# Editing a minibinder against a bacterial universal stress protein

The target was a bacterial universal stress protein.

Target sequence: MYKDILLAVDLAHENTQSNAVASAVAFAQQFDARLHLITVVPDFGMSIVGGFFPPDYEKKVLEKAKNDLHSFSGKAIPEGLAVQHIVGHGAAYREILRYAEETKCDLIVMASHRPEVSDHLIGPNTMKVVGHANCSVLVVRS

Starting minibinder sequence: NDEDADVWFRLPIPYSQLEKMKKHLLKMAKILVKAAKGASAVRFIFQKDGKPKKIFRYNAKKGKVEEIPN

This is the structural model for those sequences.
């Protein structure tokens, strides 16, 4: 029986996640669980463009992610479900695992962007979540 | 393969407990196949013994759970 479900959302690719979102909603409705929606803003400071951004740019990116997550939630999640919104910053798999522990989630739901049926290839962040999570993990292909 | 949308459900339990859990897995598979557009199968992956997993496939067309060879 699930009580707290963490649903990881990639706001850059909203349409590739409809099945993962639908699955998390179905479980939340079936088990009367709280949904925790998380999106993770990558850490740009070390990899590509960190030296080119003004000091307040990071806060603006996080604020935009928060607003976009709430907008996505309003479109995708039915009324009547308890929903928490989380914006992580850093490595996606680390933030997903950390917030799953902090919010005591017993299920993590993620979309897979791998179209191959003949294998179980899951993206690098999803593989790390599956390998390190202490709770159930559901991966749904679109 | 037209049975196509795979749903992969990793469970933090040893596969030695599979027979005890089959009814719960079937209930979860039915929920998932109904929710995930185009899904006809749910694959359950058991982990915790540090090693390979039994993979079970719920086949929605047959209404049966089938063991898939590793």
């Amino acid at each position: 029986m699930y009580k707290d479900i963490l649903l990881a959302v990639d706001l850059a690719h909203e349409n590739t996640q409809s099945n993962a979102v639908a699955s998390a909603v179905a479980f939340a409705q079936q088990f009367d669980a709280r949904l925790h929606l998380i999106t993770v803003v990558p850490d740009f400071g070390m990899s590509i463009v960190g030296g080119f951004f003004p000091p307040d740019y990071e806060k603006k990116v996080l604020e935009k992610a928060k607003n976009d997550l709430h907008s996505f939630s309003g479109k995708a999640i039915p009324e009547g479900l308890a929903v928490q919104h989380i914006v992580g910053h850093g490595a996606a798999y680390r933030e997903i695992l950390r917030y799953a522990e902090e919010t005591k989630c017993d299920l993590i739901v993620m979309a897979s962007h791998r179209p191959e049926v003949s294998d179980h290839l899951i993206g690098p962040n999803t593989m790390k979540v599956v390998g390190h999570a202490n709770c159930s993990v559901l991966v749904v292909r679109s | 393969n037209d049975e196509d949308a795979d749903v992969w459900f990793r469970l933090p339990i040893p596969y030695s407990q599979l027979e005890k859990m089959k009814k719960h897995l079937l209930k979860m598979a039915k929920i998932l196949v109904k929710a995930a557009k185009g899904a006809s199968a749910v694959r359950f992956i058991f982990q915790k013994d540090g090693k390979p997993k039994k993979i079970f496939r719920y086949n929605a067309k047959k209404g049966k759970v089938e063991e898939i060879p590793n």

All structures, and every verdict on whether an edit strengthened, weakened or preserved binding, came from computation rather than measurement.

## 1. Variant M28L

The short version for M28L was that binding likely stayed about the same. Met28, in the binder's helix, had rested against the target's Phe27. Leucine kept that contact and also reached the target's Tyr2 and Phe31. Both side chains are hydrophobic and suit an aromatic patch, but the wider contact brought no evident benefit. The starting design remained the current lead.

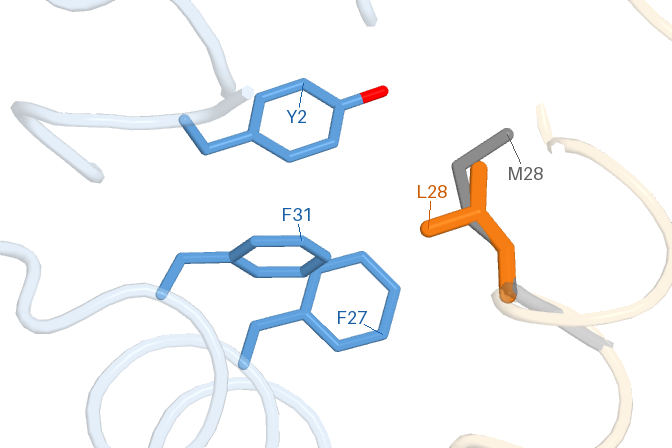
M28L beside the target's Tyr2, Phe27 and Phe31, with the old side chain in gray, the new one in orange and target residues in blue. Only one of the repeated predictions is pictured each time, with dashes for its possible hydrogen bonds; the text follows the consensus of the predictions, so the two can differ.

## 2. Variant H24N

Predicted affinity after H24N stood far above that of the current lead. His24, in the same binder helix, had made no lasting contact with the target, whereas Asn24 lay against Met1, the target's first residue. The smaller, neutral amide may have fitted beside the end of the target chain more readily than the histidine ring, although this contact seemed a modest basis for so large a gain. The variant became the current lead.

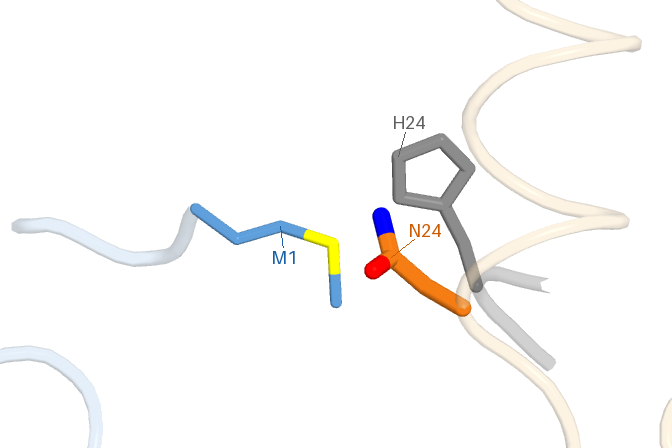
H24N beside the target's Met1.

## 3. Variant M28L with Asn24 present

The M28L variant, set against the current lead, was predicted to be a far weaker binder. In this background the binder's Met28 touched the target's Met1 and Phe27. Leucine retained both and added Phe31, so the contacts did not explain the loss.

The same edit had been neutral before Asn24 arrived, about a helical turn away. Perhaps branched leucine adapted less well than flexible methionine once both positions met the target's Met1. Met28 was kept.

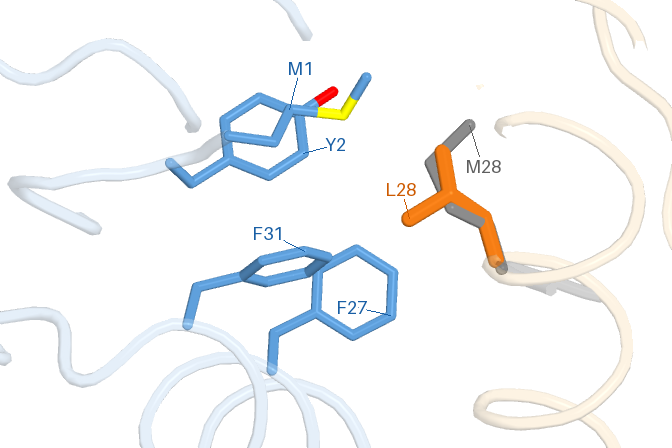
M28L with the target's Met1, Tyr2, Phe27 and Phe31.

## 4. Variant N24D

Bearing the N24D edit, the binder was expected to hold the target far less strongly. Aspartate touched the target's Met1 just as asparagine had. The two are almost identical in shape, but aspartate carries a negative charge and lacks the amide's hydrogen-bond donor. A plausible inference was that this position needed a side chain both compact and neutral, since partly burying a carboxylate costs favorable interactions with water. Asn24 stayed.

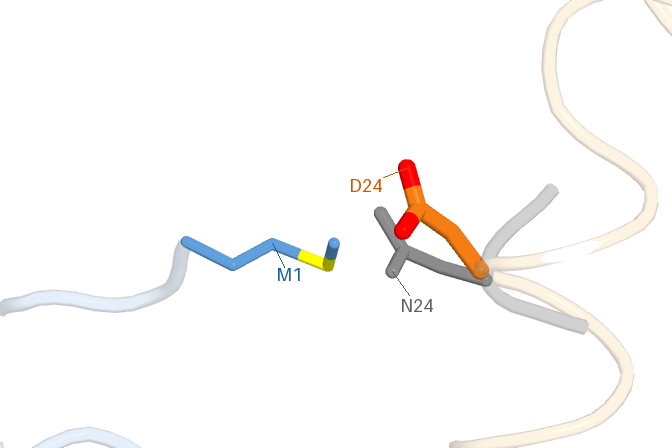
N24D beside the target's Met1.

## 5. Variant K27E

The short version for K27E was likely much worse binding. Lys27, in the binder's helix, had lain against Gln30 in a target helix, while glutamate found no stable partner. The edit both shortened the side chain and reversed its charge, and either change could have mattered. Together with N24D, it suggested that this stretch of the binder's helix took poorly to acidic residues. Lys27 was retained.

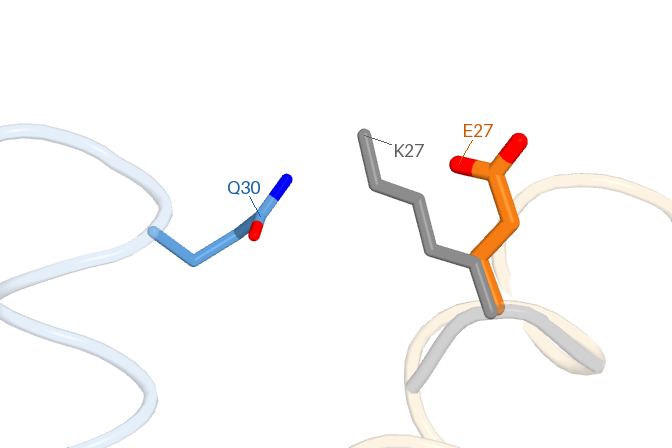
K27E near the target's Gln30.

## 6. Variant R10Y

Affinity after R10Y was computed to exceed that of the current lead. Arg10, in the binder's first strand, had formed a hydrogen bond to the backbone of the target's Gly131. Tyrosine instead nestled against the target's Val130, Val137 and Val139, and its backbone hydrogen-bonded to that of Val137. A broad ring probably suited this valine-rich surface better than a charged side chain did.

Nearby, the binder's Trp8 gained contacts with the target's Leu121 and Arg141. The binder's Lys27 and Ile31 lost touch with the target's Gln30 and Ala26, respectively, so the Gln30 contact alone was unlikely to explain the K27E result. This variant became the current lead.

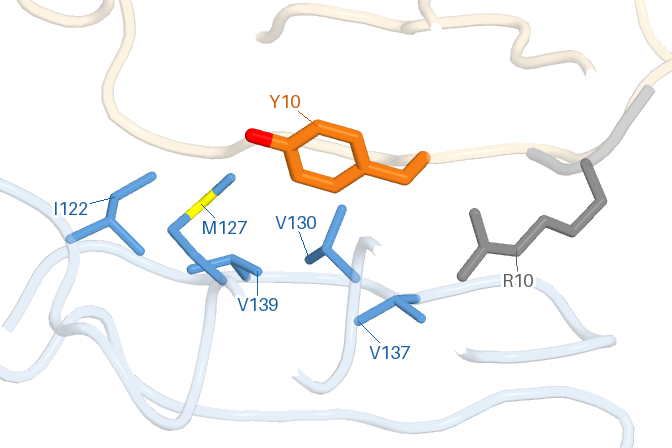
R10Y with the target's Ile122, Met127, Val130, Val137 and Val139, the old binder laid onto the new pose.

## 7. Variant Y10M

Compared with the current lead, the Y10M variant was modelled as a weaker binder. Where tyrosine had covered the target's valines and paired with the backbone of Val137, methionine only grazed the target's Ile122, Val137 and Leu138. The binder's Trp8 lost the target's Leu121 and Ile122, and its Asp6 lost a salt bridge to the target's Arg141.

The binder's helix picked up contacts with the target's Ser23, Ala26 and Gln30, evidently without compensating. Hydrophobicity alone seemed insufficient at position 10, where a flat, rigid ring may have seated the strand better. Tyr10 was kept.

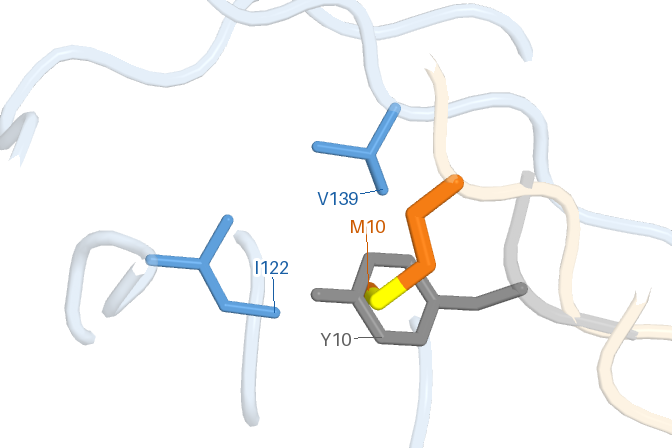
Y10M with the target's Ile122 and Val139, the old binder laid onto the new pose.

## 8. Variant F9H

With the F9H edit, the binder was predicted to bind far less strongly. Phe9, in the binder's first strand, had occupied a hydrophobic site formed by the target's Tyr2, Phe27, Leu107 and Leu138. The histidine variant could not be placed reliably on the target, so its contacts were unknown. A smaller, more polar ring was presumably a poor match for these nonpolar surroundings. Phe9 remained.

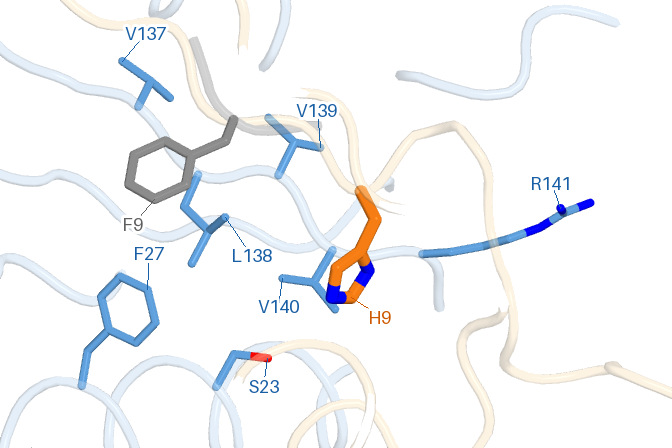
F9H laid onto the earlier design's pose, with the target's Ser23, Phe27 and residues Val137 to Arg141.

## 9. Variant P12I

The short version for P12I was likely better binding. Pro12, in the binder's first strand, had sat against the target's Cys135 and Ser136. Isoleucine instead met the target's Val130 and formed a backbone hydrogen bond with Val137. Proline has no backbone NH to donate, whereas isoleucine has one and favors strand conformations, which may have allowed the new pairing.

The pose shifted, and the strand pairing slid by two residues. The binder's Ile12 took over Val137 from Tyr10, which now paired with the target's Val139, while the binder's Trp8 paired with the target's Arg141. The binder's Asp6 gave up its backbone bond and salt bridge to Arg141, its Val7 moved from the target's Leu138 to Asn19, and its Phe9 reached the target's Val140. The gain probably reflected this whole rearrangement, and the variant became the current lead.

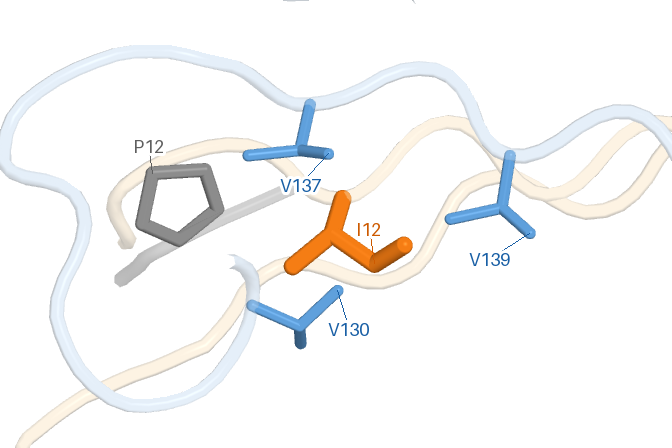
P12I with the target's Val130, Val137 and Val139, the old binder laid onto the new pose.

## 10. Variant F9Y

Predicted affinity after F9Y stood about level with that of the current lead. In the shifted pose, the binder's Phe9 lay against the target's Leu138 and Val140. Tyrosine preserved both contacts and added a hydrogen bond to the target's Ser23, while the binder's Ala35 lost contact with the target's Ala22. The hydroxyl's new bond may merely have repaid the cost of leaving water. Phe9 was kept.

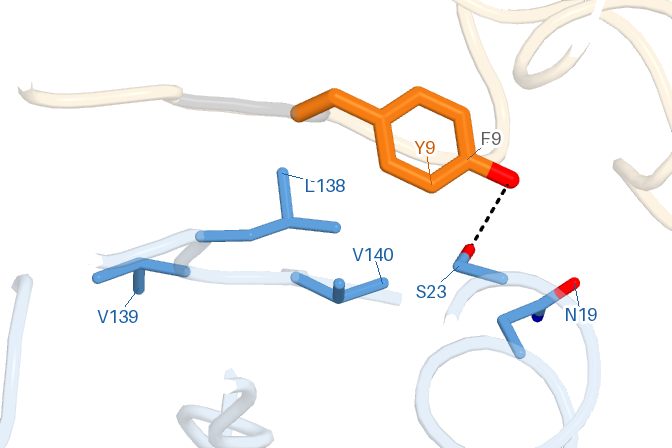
F9Y with the target's Asn19, Ser23, Leu138, Val139 and Val140.

## 11. Variant M28F

The M28F variant, set against the current lead, was computed to be a roughly equivalent binder. The binder's Met28 now touched the target's Tyr2 and Phe27, and phenylalanine extended this to Met1 and Phe31. The binder's Leu32, meanwhile, lost the target's Ser23. The aromatic patch accommodated another ring, but, as with leucine, touching more of it brought no advantage. Met28 stayed.

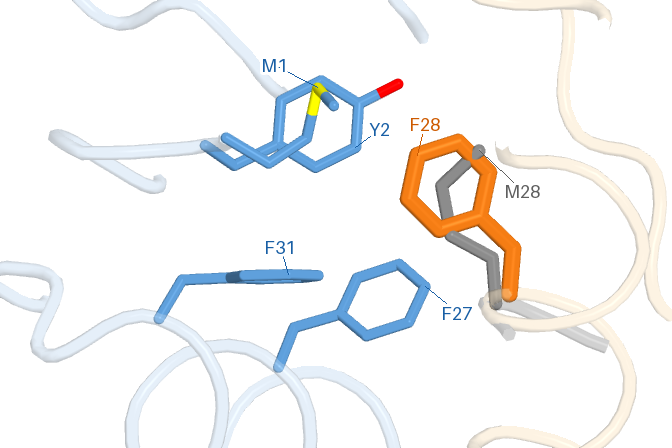
M28F with the target's Met1, Tyr2, Phe27 and Phe31.

## 12. Variant Y10H

Bearing the Y10H edit, the binder was expected to bind with essentially unchanged strength. Since the shift, the binder's Tyr10 had engaged the target through a backbone hydrogen bond to Val139, and histidine made the same bond. The side chain probably mattered less now that it no longer covered the valines, although histidine did also preserve a flat ring. The edit was not carried forward.

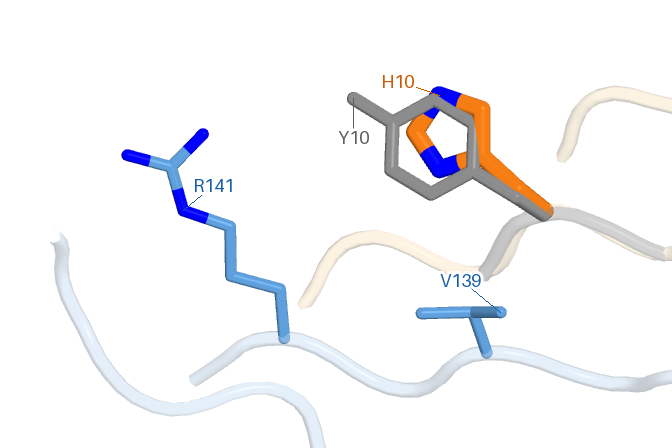
Y10H with the target's Val139 and Arg141.

## 13. Variant Q47L

For Q47L, the short version was likely no real change in binding. Gln47, in the binder's second strand, had hydrogen-bonded to the backbone of the target's Val130. Leucine, whose side chain cannot make such a bond, only brushed that residue. The bond apparently contributed little, perhaps because water could replace it. Gln47 was retained.

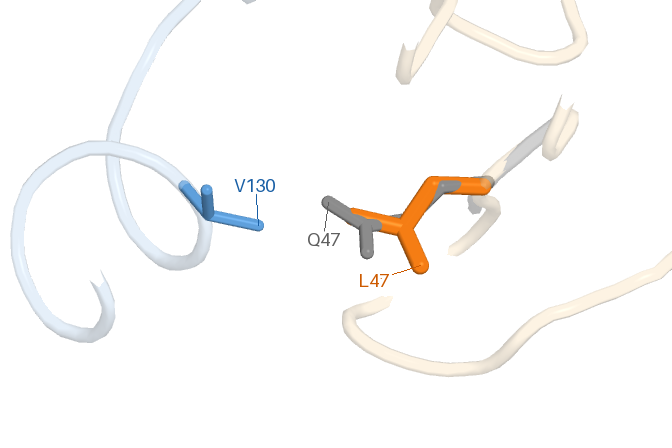
Q47L beside the target's Val130.

## 14. Variant M21F

Modelled affinity after M21F roughly matched that of the current lead. Met21, in the binder's helix, had touched the target's Met1 and Tyr2, and phenylalanine kept only Tyr2. The binder's Pro14 also lost the target's Ser136, and its Met28 lost the target's Tyr2. The ring may have displaced its neighbors a little, but at no evident cost. The current lead was unchanged.

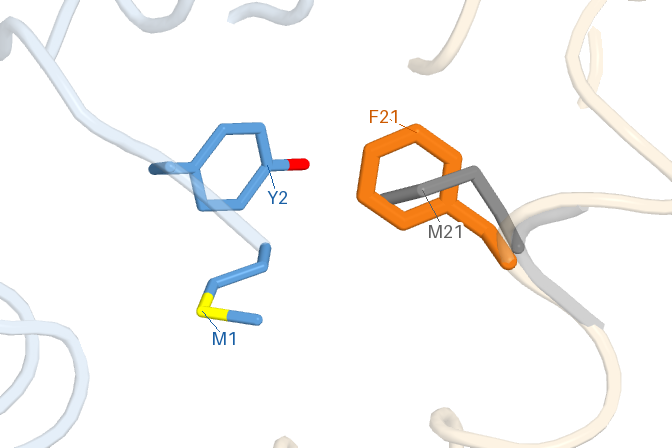
M21F with the target's Met1 and Tyr2.

## 15. Variant M21D

Beside the current lead, the M21D variant was predicted to be about as strong a binder. Aspartate gave up methionine's contacts with the target's Met1 and Tyr2 and merely skimmed Ser136, while the binder's Leu32 lost the target's Ser23. Tolerance of both a large ring and a small acid suggested that position 21 was peripheral, with room for a charge to stay hydrated. Met21 remained.

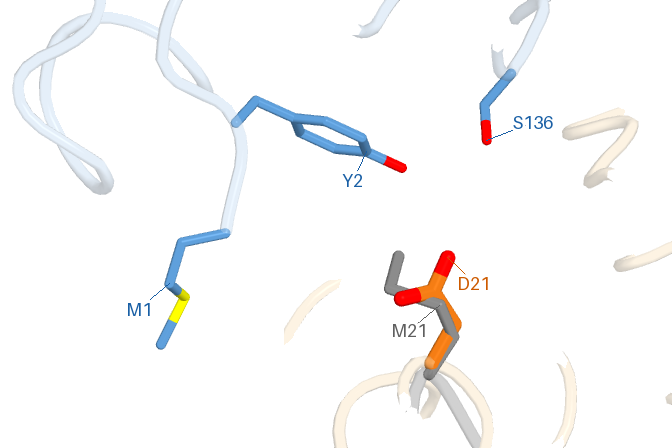
M21D with the target's Met1, Tyr2 and Ser136.

## 16. Variant D6P

Carrying the D6P edit, the binder was expected to bind about as strongly as before. Asp6, in the loop preceding the binder's first strand, had only marginal contact with the target's Arg141 and Ser142, as did proline. The binder's Leu32 again lost the target's Ser23. With the salt bridge already gone after P12I, removing the charge presumably sacrificed little. The edit was not kept.

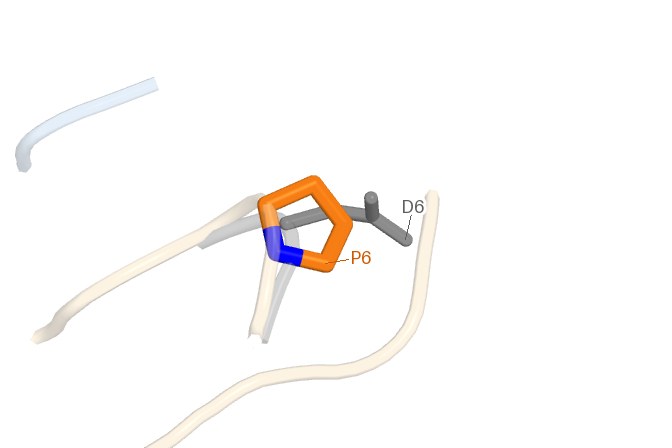
D6P, with no target residue close enough to be drawn.

## The final design and the target's preferences

The best design overall was the variant from the ninth trial, which combined H24N, R10Y and P12I. It had a confidently modelled interface and was predicted to bind far better than the starting design.

Final sequence: NDEDADVWFYLIIPYSQLEKMKKNLLKMAKILVKAAKGASAVRFIFQKDGKPKKIFRYNAKKGKVEEIPN

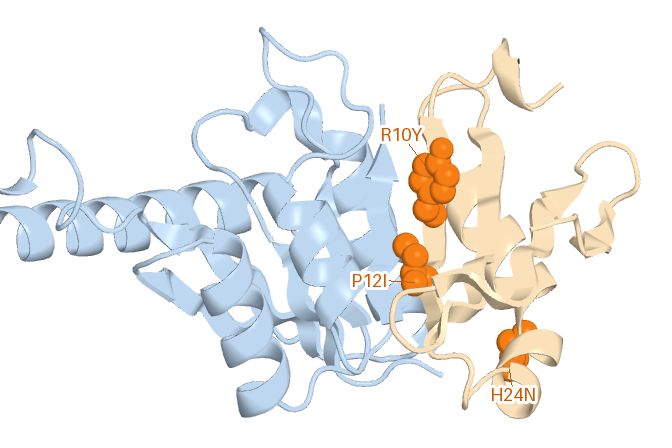
The final complex, with the target in pale blue, the binder in pale orange and the side chains that differ from the start as orange spheres.

The predictions favored a binder strand paired along the target's own, with the backbones of the binder's Trp8, Tyr10 and Ile12 bonded to the target's Arg141, Val139 and Val137, respectively. Position 12 did better with a hydrophobic, strand-forming residue than with proline. Position 9 accepted phenylalanine or tyrosine against the target's Leu138 and Val140. At position 10, tyrosine outdid arginine and methionine before the shift, and histidine matched it afterward.

On the binder's helix, the predictions favored compact, neutral asparagine at 24 beside the target's Met1, lysine at 27, and methionine or phenylalanine at 28 against the target's Tyr2 and Phe27. The binder's Ile31 and Leu32 also covered the target's Phe27, though neither was edited. Positions 6, 21 and 47 tolerated the edits tried.

The choices to avoid were acidic residues at 24 and 27, histidine at 9 and, with Asn24 present, leucine at 28. All were tested before the pose shifted, and the two outcomes of M28L showed that an edit's predicted effect could depend on the design around it.